The target was a ubiquitin-like domain-containing protein from the 50 kb inversion clade.

Target sequence: MKNNMATTTIAGHKRKSPPDDVCTDVDLSISFQDGNKLFFKVKQNLEFFKVFRDFCNRKKLEYETLKFIHEGTEVKGRQTPKMLNLENGAEIFAVRSQVGGGVSY

Starting nanobody, numbered sequentially along the chain: EVKLVESGGGLVQPGGSLRLSCAASGFTFDSSFIGWYRQTPGKQRDLVADIDMDDLKFYGDSVKGRFTISRDNTKNTVYLQMNSLKPEDTAVYYCARITDDDDGTYEYWGQGTQVTVSS

Every structure and every effect on binding described here came from computation, and none was measured in an experiment.

## Candidate 1: Phe58 to valine

The first swap put valine in place of Phe58, a residue in the binder's CDR2 whose ring lay against Leu38, Phe40 and Arg58 of the target. Predicted affinity fell sharply, and the starting nanobody remained the parent. No reliable model of the complex emerged. Valine is hydrophobic, but it was probably too short to cover the surface that the ring had spanned.

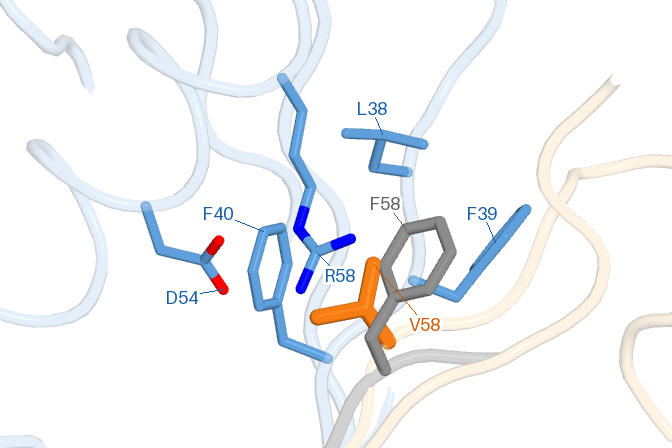
Valine in place of Phe58 near target Leu38, Phe39, Phe40, Asp54 and Arg58, with the old side chain gray, the new one orange and target residues blue. Each close-up shows one of several predicted models, with close polar atoms joined by dashes; the text counts only contacts that most of the models share.

## Candidate 2: Asp100 to phenylalanine

Phenylalanine was tried in place of Asp100, a CDR3 residue with no consistent contact with the target. This candidate was a much poorer predicted binder and was set aside. Its position on the target was uncertain, and the contacts did not explain the loss. An indirect effect on the shape of the loop was one possibility.

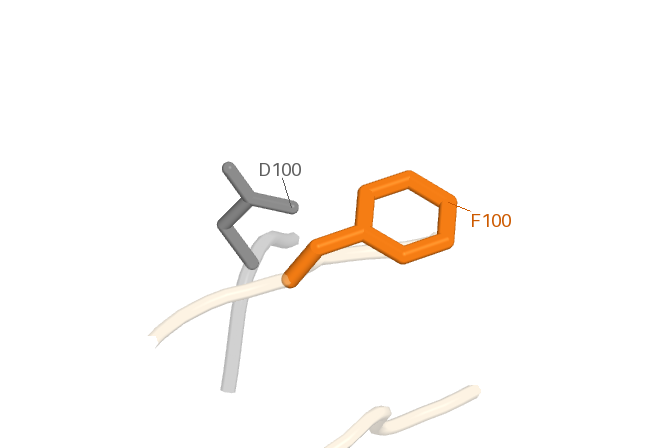
Phenylalanine in place of Asp100, overlaid on the parent's pose, with no target residue near enough to draw.

## Candidate 3: Phe58 to glutamate

Glutamate went in place of Phe58, the binder's ring beside target Leu38, Phe40 and Arg58. The calculation strongly disfavored the swap, leaving the parent unchanged, and gave no dependable bound structure. Although glutamate could in principle pair with the arginine, a charged group was probably a poor replacement for a ring next to leucine and phenylalanine.

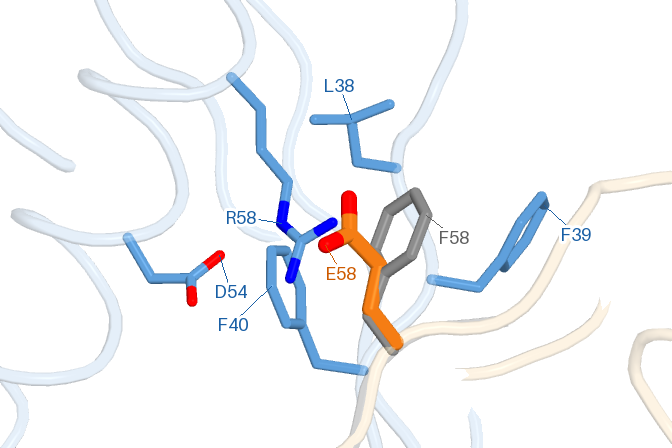
Glutamate in place of Phe58, overlaid on the parent's pose, with target Leu38, Phe39, Phe40, Asp54 and Arg58.

## Candidate 4: Asp55 to histidine

This candidate carried histidine in place of Asp55, a CDR2 residue that rested against target Lys43 and formed a salt bridge with it. Predicted affinity was far lower, so the aspartate stayed. The complex could not be modelled with confidence. Histidine, being mostly uncharged, would have given up the salt bridge, which may have mattered in this parent.

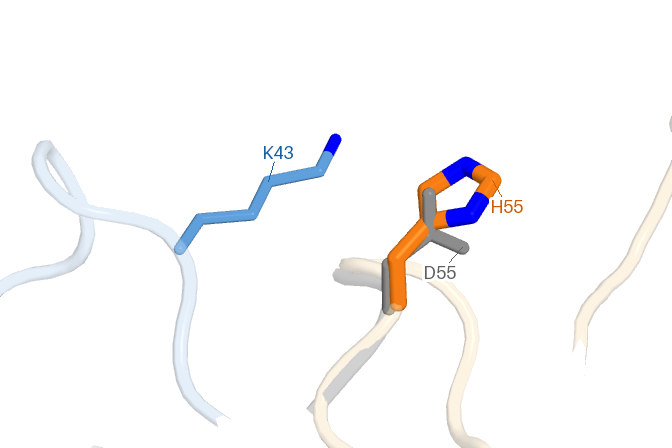
Histidine in place of Asp55, overlaid on the parent's pose, with target Lys43.

## Candidate 5: Phe58 to glycine

Glycine in place of Phe58 removed the binder side chain that met target Leu38, Phe40 and Arg58. The candidate was expected to be a far weaker binder and was not kept. No trustworthy arrangement of the two proteins was found. Glycine presumably left the hydrophobic patch uncovered, and it may also have loosened the backbone of CDR2.

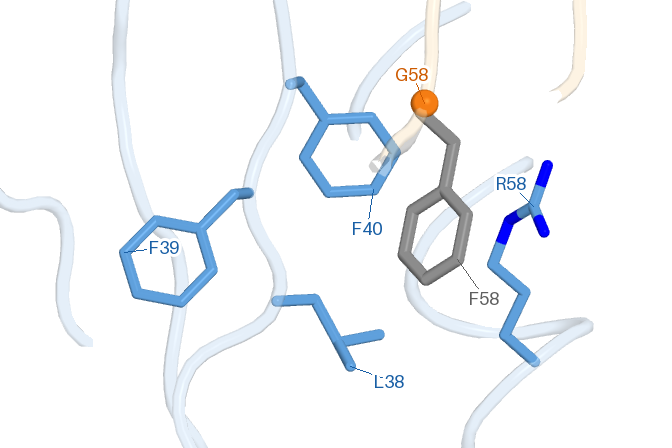
Glycine in place of Phe58, overlaid on the parent's pose, with target Leu38, Phe39, Phe40 and Arg58.

## Candidate 6: Lys57 to isoleucine

Isoleucine was put in place of Lys57 in CDR2. The lysine formed a salt bridge with target Asp25 and lay along target Lys41, to which it was hydrogen-bonded backbone to backbone. Predicted affinity fell steeply, and the parent was retained.

Isoleucine preserved the hydrogen bond and the packing with Lys41, but the salt bridge disappeared, as did the contact between framework Asp61 and target Phe39. Since the backbone pairing survived, the missing charge pair was a likely cause, perhaps together with the lost framework contact.

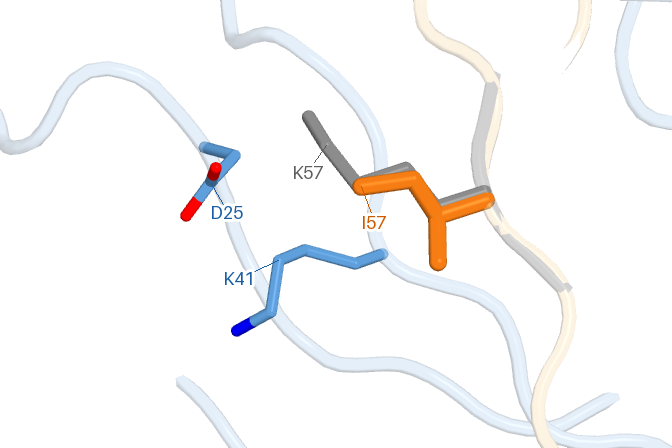
Isoleucine in place of Lys57, with target Asp25 and Lys41.

## Candidate 7: Leu56 to tyrosine

The next swap placed tyrosine in place of Leu56, a CDR2 residue nestled among target Phe40, Leu46, Val51 and Asp54. The result was a much poorer predicted binder, and the leucine stayed. The candidate had no well-defined position on the target. This largely hydrophobic site, between a strand and a helix, probably lacked room for a long, rigid ring with a polar tip.

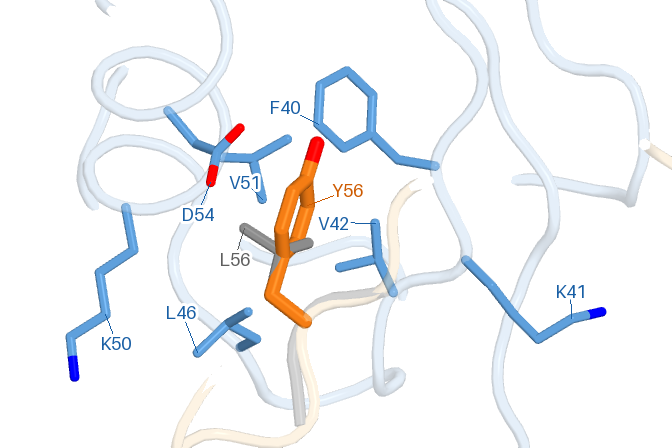
Tyrosine in place of Leu56, overlaid on the parent's pose, with target residues including Phe40, Leu46, Val51 and Asp54.

## Candidate 8: Tyr59 to phenylalanine

Phenylalanine was tried in place of Tyr59, a CDR2 residue that leaned on target Lys41 and shared a backbone hydrogen bond with target Phe39. Predicted affinity rose, and this candidate became the parent.

Phe59 made the same contacts as the tyrosine, so they did not account for the gain. The swap removed only a hydroxyl group, which may have been costly to shield from water at the interface.

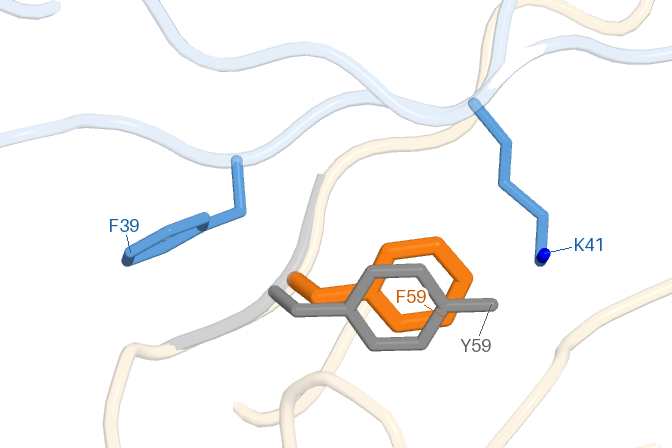
Phenylalanine in place of Tyr59, with target Phe39 and Lys41.

## Candidate 9: Phe59 to tryptophan

Tryptophan went in place of the binder's new Phe59, which touched target Lys41 and paired with the backbone of target Phe39. The swap was heavily disfavored by the calculation and was dropped. No convincing complex was obtained. The larger ring system may not have fitted beside Lys41 without pushing the paired backbones apart.

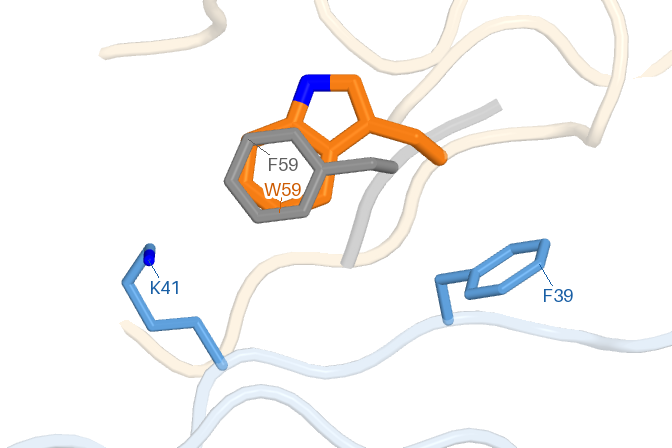
Tryptophan in place of Phe59, with target Phe39 and Lys41.

## Candidate 10: Phe59 to proline

Proline in place of Phe59 altered the same binder residue, with its ring on target Lys41 and its backbone bonded to target Phe39. Predicted affinity was much lower, and Phe59 was kept. The bound structure was left in doubt. Proline lacks an amide hydrogen and restricts the backbone, so it probably disrupted the strand-like pairing as well as removing the aromatic ring.

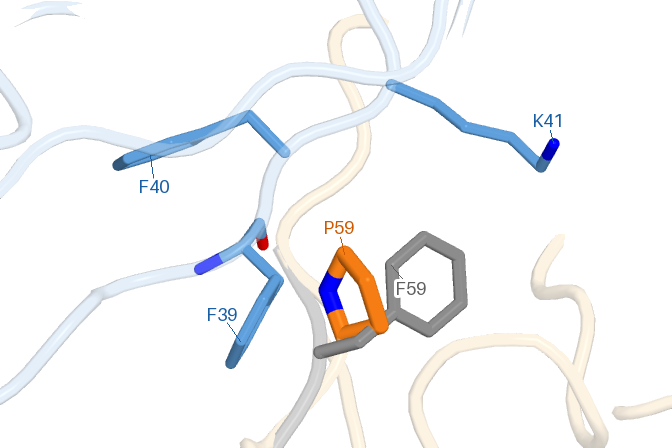
Proline in place of Phe59, overlaid on the parent's pose, with target Phe39, Phe40 and Lys41.

## Candidate 11: Asp50 to arginine

This candidate had arginine in place of Asp50, the CDR2 residue that formed a salt bridge with target Arg58. It was expected to be a much weaker binder than the parent and was discarded. The calculation could not place it reliably on the target. Reversing the charge likely turned attraction into repulsion, while also adding bulk.

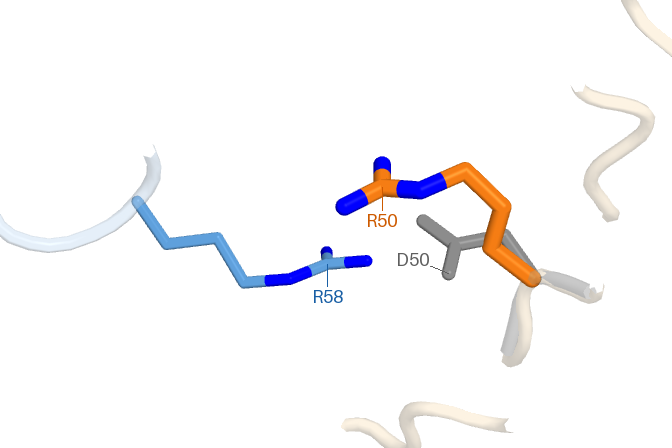
Arginine in place of Asp50, overlaid on the parent's pose, with target Arg58.

## Candidate 12: Phe33 to arginine

In CDR1, arginine was put in place of Phe33, which only grazed target Asp54 and Arg58. The candidate was a better predicted binder and became the parent, now carrying both Arg33 and Phe59.

Arg33 formed a salt bridge with target Asp54, although it also came near the positive charge of target Arg58. The attraction apparently outweighed the repulsion. The arginine may also have offset the binder's Asp52, whose negative charge lay close to that same target aspartate.

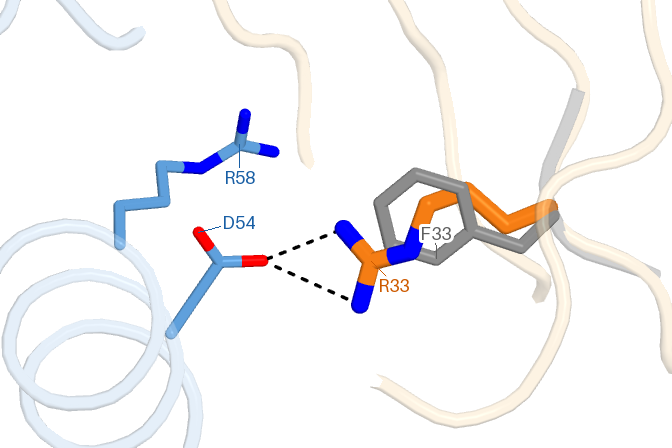
Arginine in place of Phe33, with target Asp54 and Arg58.

## Candidate 13: Asp50 to tryptophan

Tryptophan was tried in place of Asp50, the binder's salt-bridge partner for target Arg58. Predicted affinity fell a long way, and the parent stood. No credible bound model resulted. Both tryptophan and arginine removed the negative charge and enlarged this side chain, so either effect could have been responsible.

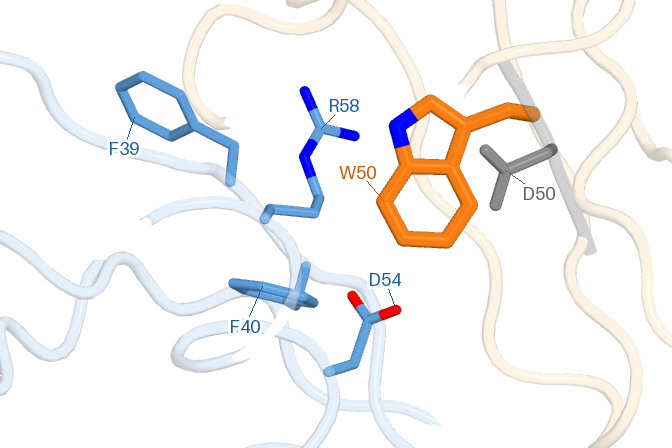
Tryptophan in place of Asp50, with target Phe39, Phe40, Asp54 and Arg58.

## Candidate 14: Asp102 to arginine

Arginine in place of Asp102 reversed the charge of a CDR3 residue that made no lasting contact with the target. Predicted affinity was essentially unchanged, and the swap was not carried forward. The arginine found no stable partner either, which suggested that this position lay too far from the target for its charge to matter much.

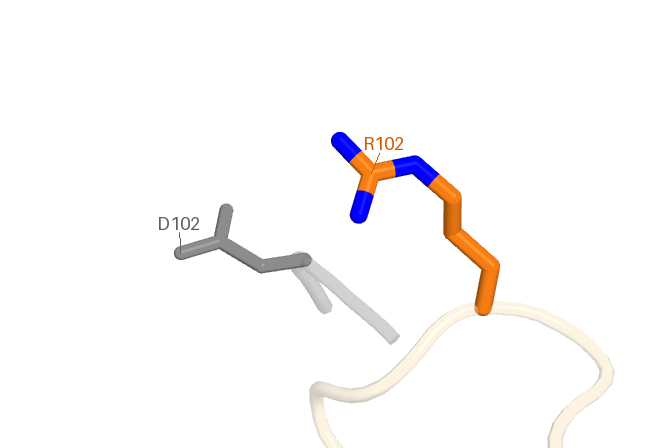
Arginine in place of Asp102, with the parent overlaid on the new pose and no target residue near enough to draw.

## Candidate 15: Leu56 to tryptophan

Tryptophan went in place of Leu56, the binder side chain surrounded by target Phe40, Leu46, Val51 and Asp54. The calculation strongly disfavored it, and the leucine was retained. As with tyrosine, the geometry of the complex was uncertain. Together the two swaps suggested a site that suited leucine but could not accommodate a large aromatic group.

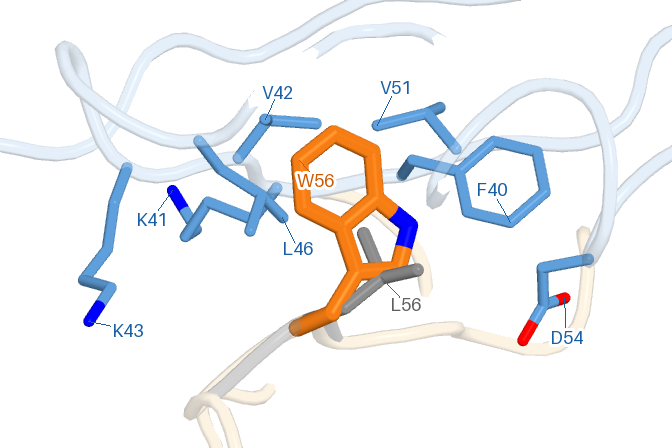
Tryptophan in place of Leu56, overlaid on the parent's pose, with target residues including Phe40, Leu46, Val51 and Asp54.

## Candidate 16: Phe58 to asparagine

Asparagine was put in place of the binder's Phe58, which still covered target Leu38, Phe40 and Arg58. Predicted affinity was far lower, so the parent did not change.

The nanobody shifted on the target. Asn58 touched Phe40 and Arg58 and made hydrogen bonds to Arg58 and the backbone of target Phe39, but it did not reach Leu38. Target Lys50 gained a salt bridge with binder Asp52 and a contact with binder Leu56. These additions apparently could not make up for the ring's broad nonpolar surface.

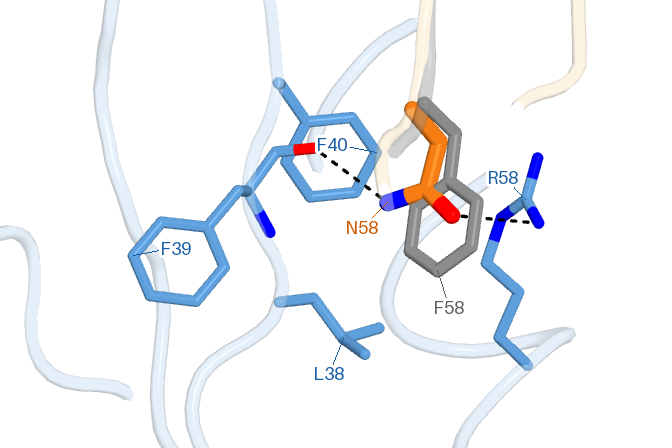
Asparagine in place of Phe58, with target Leu38, Phe39, Phe40 and Arg58.

## Candidate 17: Asp55 to phenylalanine

This candidate carried phenylalanine in place of Asp55, which in the current parent touched target Lys43 without forming a salt bridge. Predicted affinity stayed about the same, and the aspartate was kept.

The binder settled in a shifted position, with Phe55 against target Asp20 and Lys43, and its Leu56 newly touching target Val42. The added packing may have balanced whatever the aspartate had contributed. Histidine had been tried in a parent that still had the salt bridge, so the differing outcomes could have reflected the parent as well as the side chain.

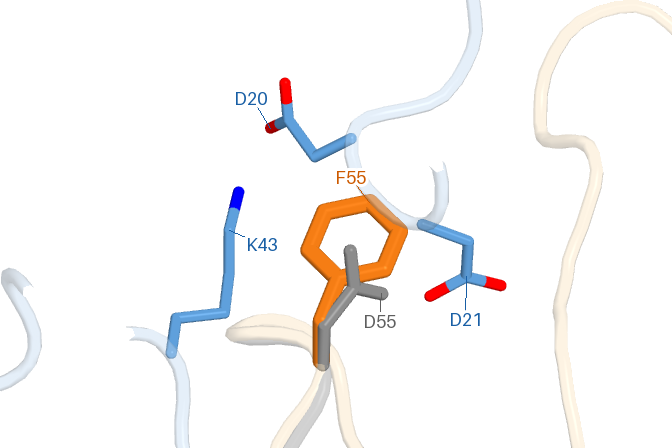
Phenylalanine in place of Asp55, with the parent overlaid on the new pose, near target Asp20, Asp21 and Lys43.

## Candidate 18: Phe58 to valine

Valine in place of Phe58 was tried again, now in the parent bearing Arg33 and Phe59, where the ring lay on target Leu38, Phe40 and Arg58. The candidate was a far poorer predicted binder and was not adopted.

This time the complex could be modelled. Val58 reached Phe40 and Arg58 but not Leu38. Elsewhere, binder Asp52 gained a salt bridge with target Lys50, and binder Leu56 gained contacts with target Val42 and Lys50. Valine and asparagine had both lost Leu38, supporting the inference that this position needed a side chain large enough to span the whole patch.

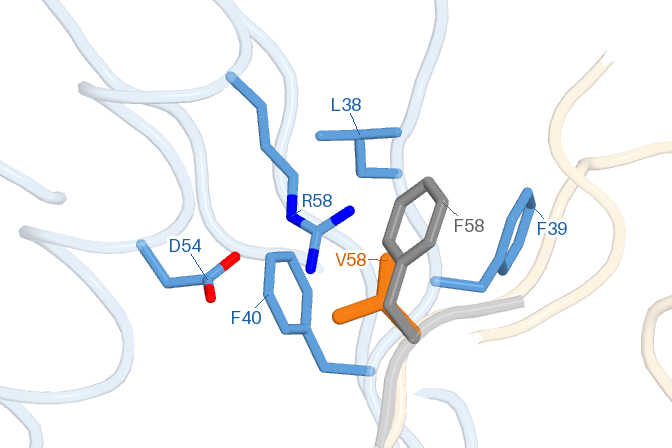
Valine in place of Phe58, with target Leu38, Phe39, Phe40, Asp54 and Arg58.

## The resulting design

The best design was candidate 12, with arginine in place of Phe33 and phenylalanine in place of Tyr59. It was expected to be a much stronger binder than the starting nanobody, and its interface was modelled with confidence.

Final sequence: EVKLVESGGGLVQPGGSLRLSCAASGFTFDSSRIGWYRQTPGKQRDLVADIDMDDLKFFGDSVKGRFTISRDNTKNTVYLQMNSLKPEDTAVYYCARITDDDDGTYEYWGQGTQVTVSS

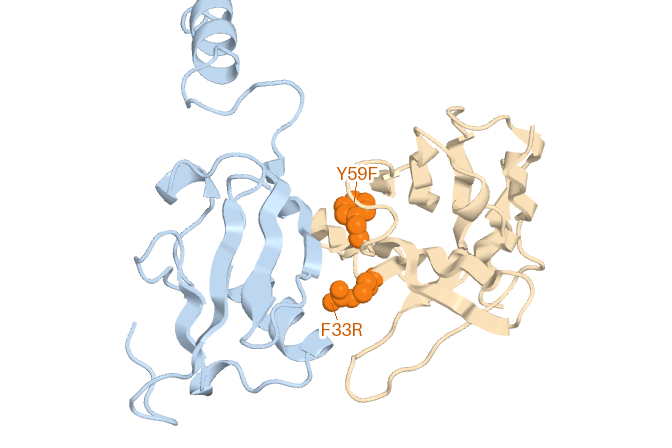
The whole final complex, with the target pale blue, the binder pale orange and the changed side chains, Arg33 and Phe59, as orange spheres.

CDR2 carried most of the modelled interface, pairing the backbone at positions 57 and 59 with target Lys41 and Phe39, while framework Asp61 and Lys64 also rested on Phe39. The predictions favored closely fitted hydrophobic side chains in this part of the binder: leucine at 56 between the target's strand and helix, phenylalanine at 58 across target Leu38, Phe40 and Arg58, and phenylalanine at 59 against target Lys41.

Around this core they favored complementary charges, with binder Asp50 facing target Arg58, binder Lys57 facing target Asp25, and binder Arg33 facing target Asp54. The binder's own Asp54 paired with target Lys50 but was never varied.

The predictions disfavored large aromatic residues at binder position 56, smaller or polar residues at 58, tryptophan or proline at 59, and swaps that broke the salt bridges at 50 and 57. Position 55 gave mixed results. So did CDR3, where neither swap helped and the result at Asp100 showed that a residue without a steady contact could still matter to predicted affinity.